Shaping a minibinder for a Shewanella TlpA family protein

The target, a TlpA family protein disulfide reductase from Shewanella: MVKLVFILCLTFAINVHADSYDQKVNASLKDIGKQITNIELINTEGQPKTFMDLKGTTYIVYFFASWCSPCYKSLKNIEQIRITNDLSINILGVALDDDRDAVSKMLKDTGFKGEVWISKEGRVPLLNRMFGNAYKALPYVIKVDENMIIKEHSYDISSKEHWEKVLVENMSFKDSTAL

The starting minibinder, 63 residues long: QRDYYFEFSFTRKGEKEPSTIAIKPDDDDPPDEDPDDLRRRRREEVREMFPDARGIEARIRRV

Modelled complex:
């Protein structure tokens, strides 16, 4: 009887040598296919917003920041497409920084007049790899369905041609960047 | 929080124009880590995001 208890105690020691970085990356990638994490944001007028306010329609969510030099190109391209086309899908810009004045200046400089929400003061979502942004990199884009399930994500959508295929033709991110 | 970010530029297989991505150091990165070591680690992450990336060059930019 005593010898059987000894064998069960040895099985608890095997549980952890995974690289903590790889765990963070893998945990973030699990956001794809799940409902977007519901966080409190604000619009450019300071009114509270949340992703659940979008339920009922499909959205492209473009993540950027005021310090993100490569993000400027997409904002300009999205605006040009918005004003010259009927879009087949809604688009929302989300600034992943809390410097509202810098974000406002960026929007003015790019001429972007679409809907933009801004991170609230404090912890920026980029810093914890939210929304499947496993590498904390910008620019970053997701597609969410009418139930706010994250269906697609990409770092590759930037050119006017890519944005046209996505916004006007409702093409998948992967197909829009296919050669 | 640090007052800089990395801007990585690289070419993709079959692409005519360079690609660019920005990565900001955050609370997970040691606050006194040598920027050259951090840049090297982040460069490997760019290669993970874009396995076909070639000629990856980094610029340190101020926020």
């Amino acid at each position: 009887m005593v010898k059987l208890v000894f064998i069960l105690c040895l099985t608890f020691a095997i549980n952890v040598h995974a690289d903590s970085y790889d765990q963070k990356v893998n945990a973030s990638l699990k956001d794809i296919g799940k409902q977007i994490t519901n966080i409190e944001l604000i619009n450019t007028e300071g009114q509270p917003k949340t992703f659940m306010d979008l339920k009922g329609t499909t959205y492209i969510v473009y993540f950027f920041a005021s310090w993100c030099s490569p993000c400027y190109k997409s904002l300009k391209n999205i605006e040009q497409i918005r004003i010259t086309n009927d879009l087949s899908i809604n688009i929302l810009g989300v600034a992943l920084d809390d410097d509202r004045d810098a974000v406002s200046k960026m929007l003015k400089d790019t001429g972007f007049k679409g809907e933009v929400w801004i991170s609230k003061e404090g912890r920026v979502p980029l810093l914890n790899r939210m929304f499947g942004n496993a590498y904390k990199a910008l620019p970053y884009v997701i597609k969410v369905d009418e139930n706010m399930i994250i269906k697609e994500h990409s770092y590759d959508i930037s050119s006017k041609e890519h944005w046209e295929k996505v916004l006007v033709e409702n093409m998948s991110f992967k197909d829009s960047t296919a050669l | 929080q640090r007052d800089y970010y990395f801007e990585f530029s690289f070419t993709r297989k079959g692409e005519k124009e360079p690609s660019t991505i920005a990565i900001k150091p955050d609370d997970d990165d040691p606050p006194d880590e040598d920027p050259d070591d951090l840049r090297r680690r982040r460069r490997e992450e760019v290669r993970e995001m874009f396995p076909d990336a070639r000629g990856i060059e980094a610029r340190i930019r101020r926020v």

The site includes the target's Trp67 to Pro70, a loop from Tyr135 to Pro139, and nearby Tyr21, Arg129, Tyr155 and Asp156. The binder meets it with two strands, a helix and several loops. Every structure and binding effect described here is computed, not measured.

Step 1 is D28E, and with it in place, predicted binding rises. The binder's loop residue Asp28 forms salt bridges with the target's Lys24, Arg129 and Lys136. Glu28 keeps only those to Arg129 and Lys136, but its extra reach may give them better geometry. This becomes the running best.

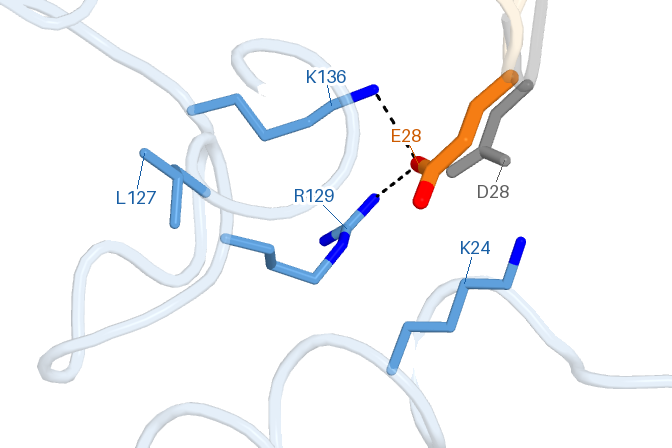
D28E near the target's Lys24, Arg129 and Lys136, with the old side chain gray, the new one orange and target residues blue. Dashes in these pictures mark polar contacts in a single prediction; the text counts only contacts that most of the models share.

In step 2, E28I appears highly detrimental to predicted binding. Isoleucine rests against the target's Lys24 and gives up the salt bridges, probably leaving this basic patch short of acidic partners. Glu28 stays.

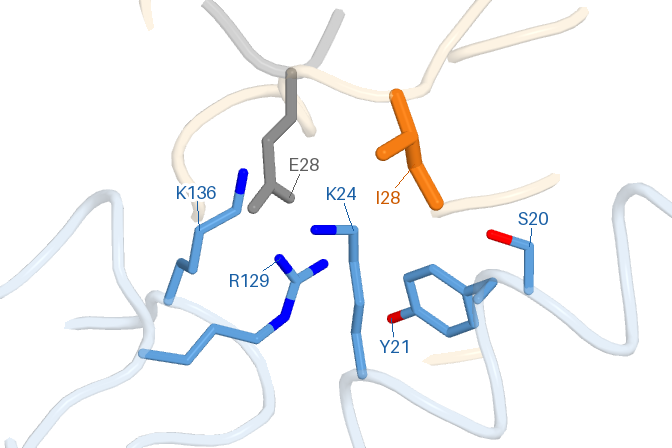
E28I with the target's Tyr21, Lys24, Arg129 and Lys136.

Step 3, Y5R+E28Q, makes the binder bind worse in the prediction and is dropped. On the first strand, Arg5 keeps the tyrosine's contacts with the target's Trp67 and adds a hydrogen bond to Ser69. Gln28 offers Arg129 a hydrogen bond in place of the salt bridges. The lost charge is a plausible cause, though either replacement could contribute.

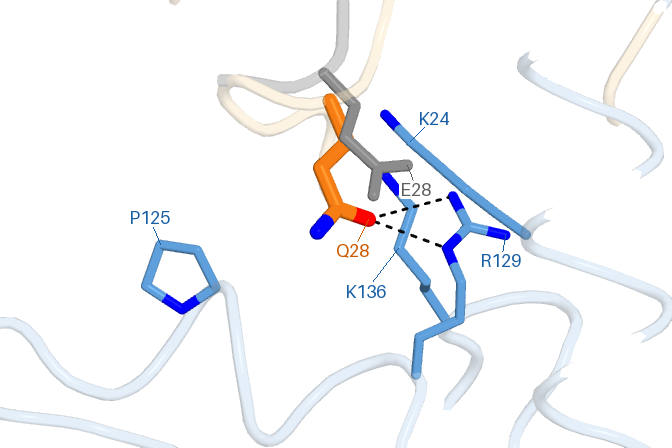
E28Q with the target's Lys24, Pro125, Arg129 and Lys136.

With I21E+R42Y+E45Q+M49Q in step 4, predicted binding falls. On the second strand, Ile21 touches the target's Ala137, Leu138 and Tyr155, while Glu21 reaches only Ala137. In the helix, Tyr42 makes no lasting contact, Gln45 loses the target's Tyr21, and Gln49 loses Ala137. Polar side chains may suit the hydrophobic surface around Ala137 poorly, and the set is discarded.

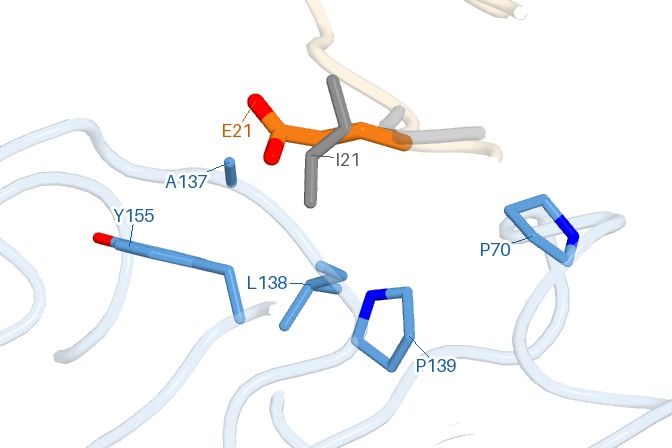
I21E with the target's Ala137, Leu138 and Tyr155.

In step 5, D27G appears detrimental to predicted binding and is not kept. The binder's Asp27 lies against the target's Pro125, a contact glycine loses. Glycine may also loosen the loop that carries Glu28.

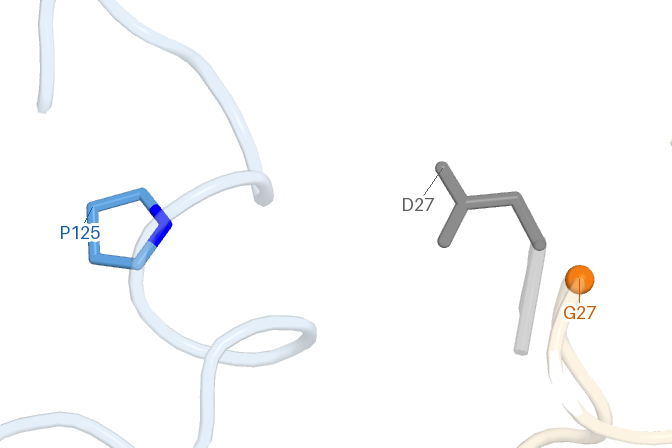
D27G beside the target's Pro125.

Step 6, D27S, leaves the binder binding about as well in the model. Serine also leaves Pro125 and only grazes the target's Leu127. Neither the charge nor the proline contact seems essential, which points to flexibility as glycine's problem. The running best keeps Asp27.

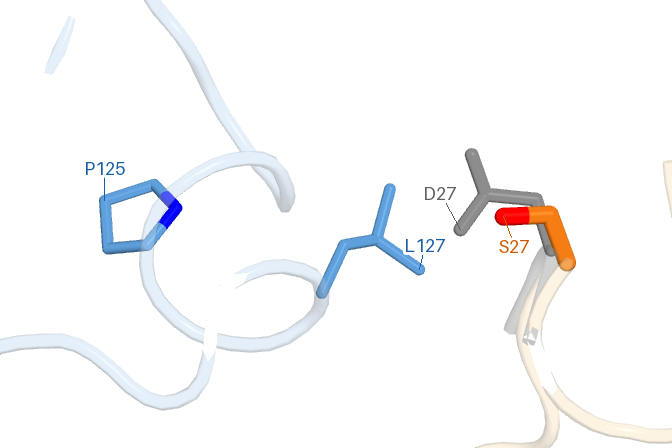
D27S with the target's Pro125 and Leu127.

With R42L+E48D in step 7, predicted binding falls. Leu42 removes a positive charge near the target's Lys136, and Asp48 still leans on Tyr135. Those helix changes look harmless, but the binder's Glu28 loses its salt bridges, which may account for the decline. The pair is dropped.

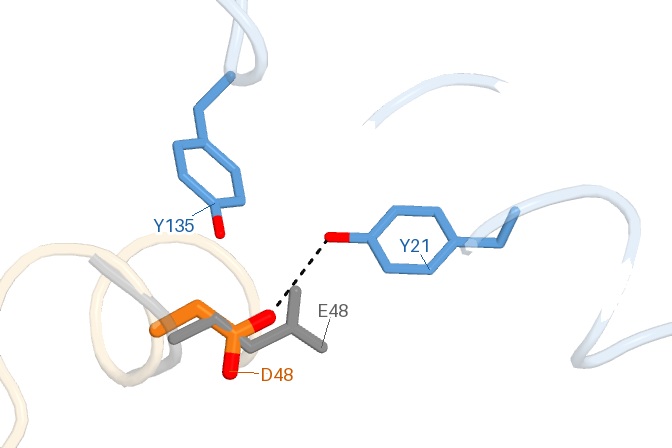
E48D with the target's Tyr21 and Tyr135.

In step 8, A22R appears severely detrimental to predicted binding. The binder's Ala22 nestles against the target's Trp67 and Pro70 while its backbone hydrogen-bonds to that of Leu138. With arginine, the complex has no reliable modelled arrangement, suggesting too little room for a long, charged side chain. Alanine stays.

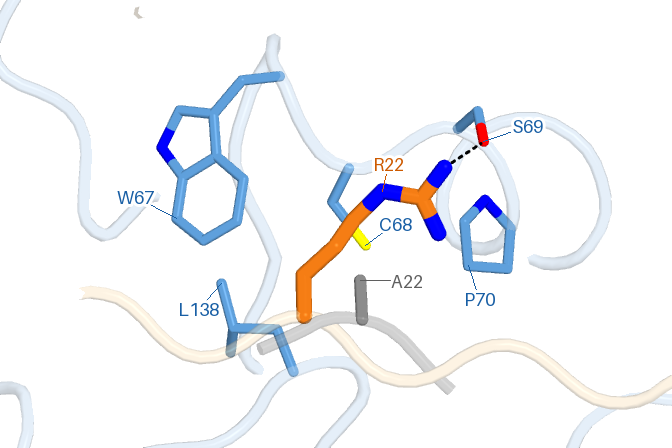
A22R with the target's Trp67, Pro70 and Leu138.

Step 9, K24R+R62P, makes the binder bind better in the prediction. Its Arg24 lies against the target's Trp67, as the lysine did, and position 62 on the third strand stays off the target. Arginine's flat tip may suit the ring, or proline may stiffen the binder, but the contacts do not explain the gain. Both join the running best.

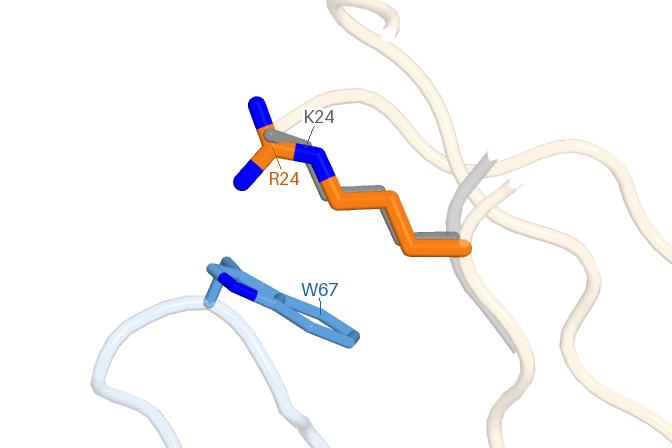
K24R beside the target's Trp67.

With E15Y+E17D+I23D+E28K in step 10, predicted binding stays about level. Tyr15 reaches the target's Thr177 and Leu179, while Asp17 loses a salt bridge to Lys73. Lys28 lies along Arg129 but cannot pair with its charge. However, Asp23 trades contact with Ala137 for a salt bridge to Lys136, and the binder's Asp26 switches from Lys136 to Arg129. Other acids thus seem able to cover for Glu28. The running best is unchanged.

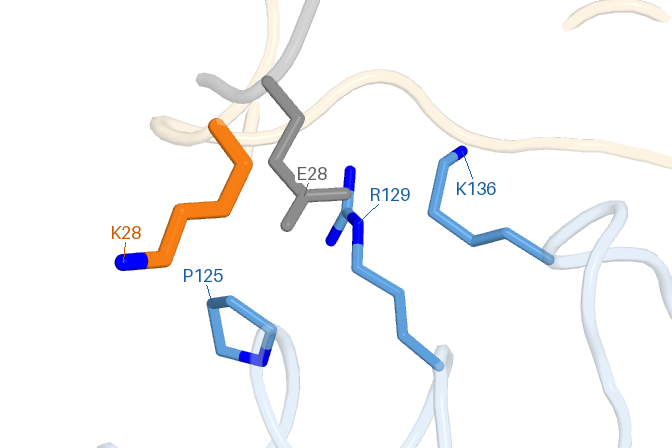
E28K with the target's Pro125, Arg129 and Lys136.

In step 11, T20S+I21V appears inconsequential for predicted binding. Ser20 only brushes the target's Pro70, where threonine sat firmly, and Val21 pulls away from Ala137 and Tyr155. The strand seems to tolerate this trimming, but the pair is not adopted.

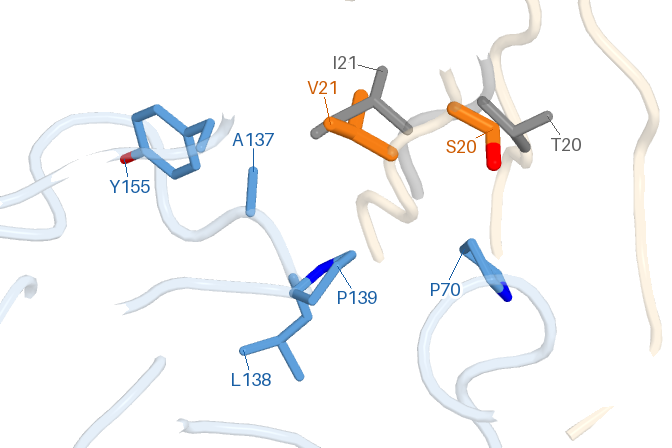
T20S+I21V with the target's Pro70, Ala137, Leu138 and Tyr155.

Step 12, E7N+I21V, leaves modelled binding much the same and is also set aside. On the first strand, Asn7 hydrogen-bonds to the target's Ser69, which Glu7 only skims. Val21 again makes lighter contact than isoleucine, so the effects could be small or could cancel.

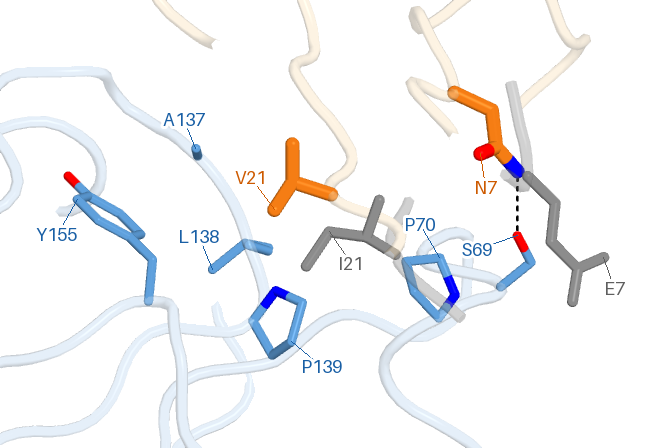
E7N+I21V with the target's Ser69, Pro70, Leu138 and Tyr155.

With T20S+R42K+R43E+E45D in step 13, predicted binding rises. Ser20 keeps contact with the target's Pro70, Lys42 remains near the like-charged Lys136, and Glu43 stays clear of the target. Asp45 holds on to Tyr135 and hydrogen-bonds to the target's Tyr21, a bond Glu45 makes in the starting design but not in the running best. That bond and a less positive helix may help, though no replacement can be credited alone. All four are carried forward.

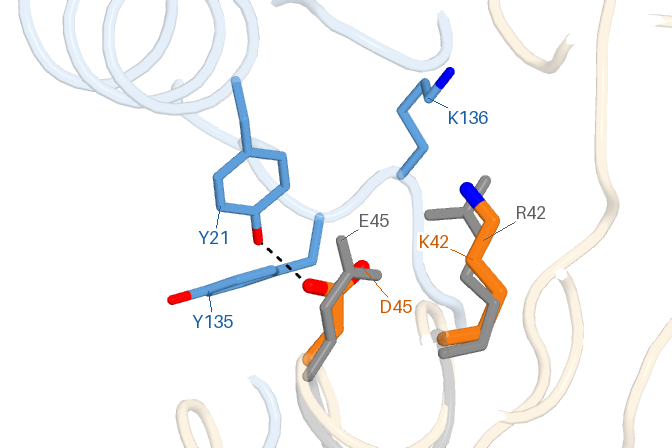
R42K+E45D with the target's Tyr21, Tyr135 and Lys136.

In step 14, E15A+I21V appears neutral for predicted binding and is not retained. Alanine removes only a glancing loop contact with the target's His162. Val21 once more loses Ala137 and Tyr155, so isoleucine's full bulk seems dispensable.

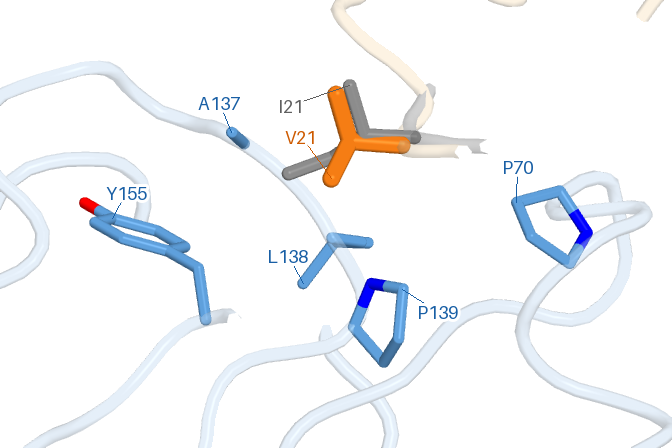
I21V with the target's Pro70, Ala137, Leu138 and Tyr155.

Step 15, E7D+R12M+A22E+D45E, makes the binder bind far worse in the prediction and is rejected. Asp7 leaves the target's Pro70, Met12 loses the salt bridge to Asp156, and Glu45 loses the bond to Tyr21. Glu22 keeps its backbone bond with Leu138 but presses a charge against Cys68, Ser69 and Pro70. Given the arginine result, position 22 is the likeliest culprit, though it is not isolated here.

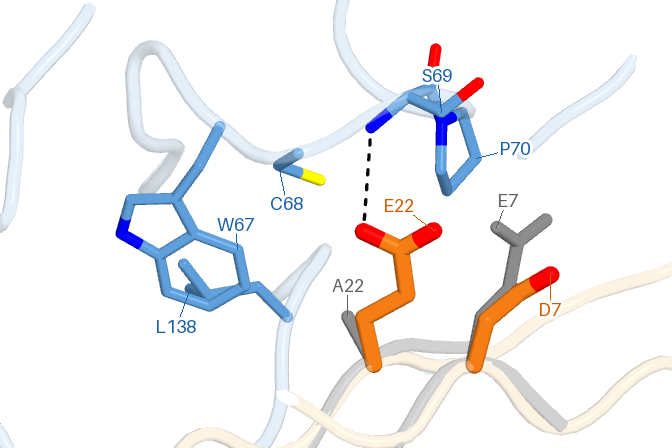
E7D+A22E with the target's Cys68, Ser69, Pro70 and Leu138.

With E7D+R12Y+D26N+E48Q in step 16, predicted binding holds about steady, and the running best stands. Asp7 only grazes the target's Ser69 and Pro70, Asn26 swaps its salt bridge with Lys136 for a hydrogen bond, and Gln48 touches Tyr135 without bonding to it. Tyr12 rests on Asp156 while the binder's Lys13 takes over that salt bridge, perhaps compensating.

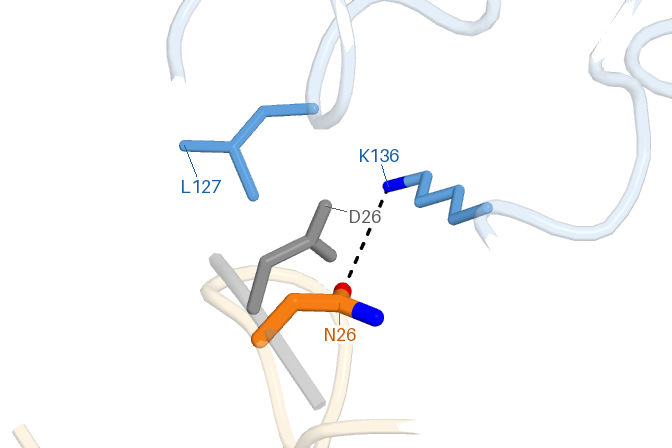
D26N with the target's Leu127 and Lys136.

The overall best comes from step 13 and carries T20S+K24R+D28E+R42K+R43E+E45D+R62P. It is predicted to bind far better than the start, with a confidently modelled interface.

Its sequence: QRDYYFEFSFTRKGEKEPSSIAIRPDDEDPPDEDPDDLRRRKEEDVREMFPDARGIEARIRPV

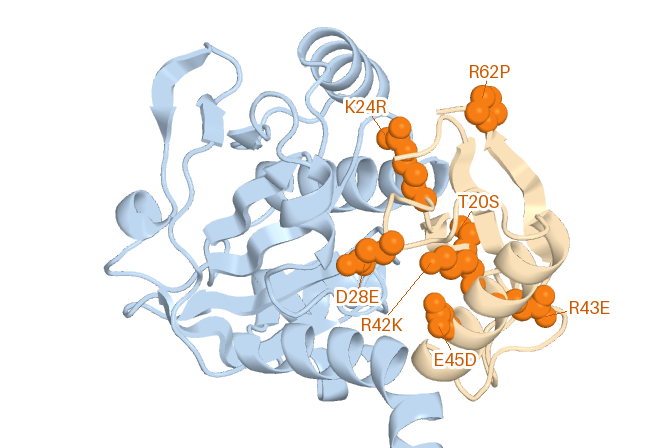
The final complex, with the target pale blue, the binder pale orange and side chains that differ from the start as orange spheres.

The predictions favor a binder that lays a strand against the target's Leu138, with a small alanine at position 22 beside Pro70 and isoleucine or valine at 21. They favor acids facing the target's Arg129 and Lys136, with glutamate preferred at binder position 28 and Asp26 alongside. In the best design, the binder's Tyr5 and Arg24 cover Trp67; its Asp45, Glu48 and Met49 surround Tyr135; and its Arg12 and Phe50 meet Asp156 and Tyr155, although these contributions are not isolated. The models argue against long, charged side chains at 22, glycine at 27, and removing the acid at 28 without another to take its place.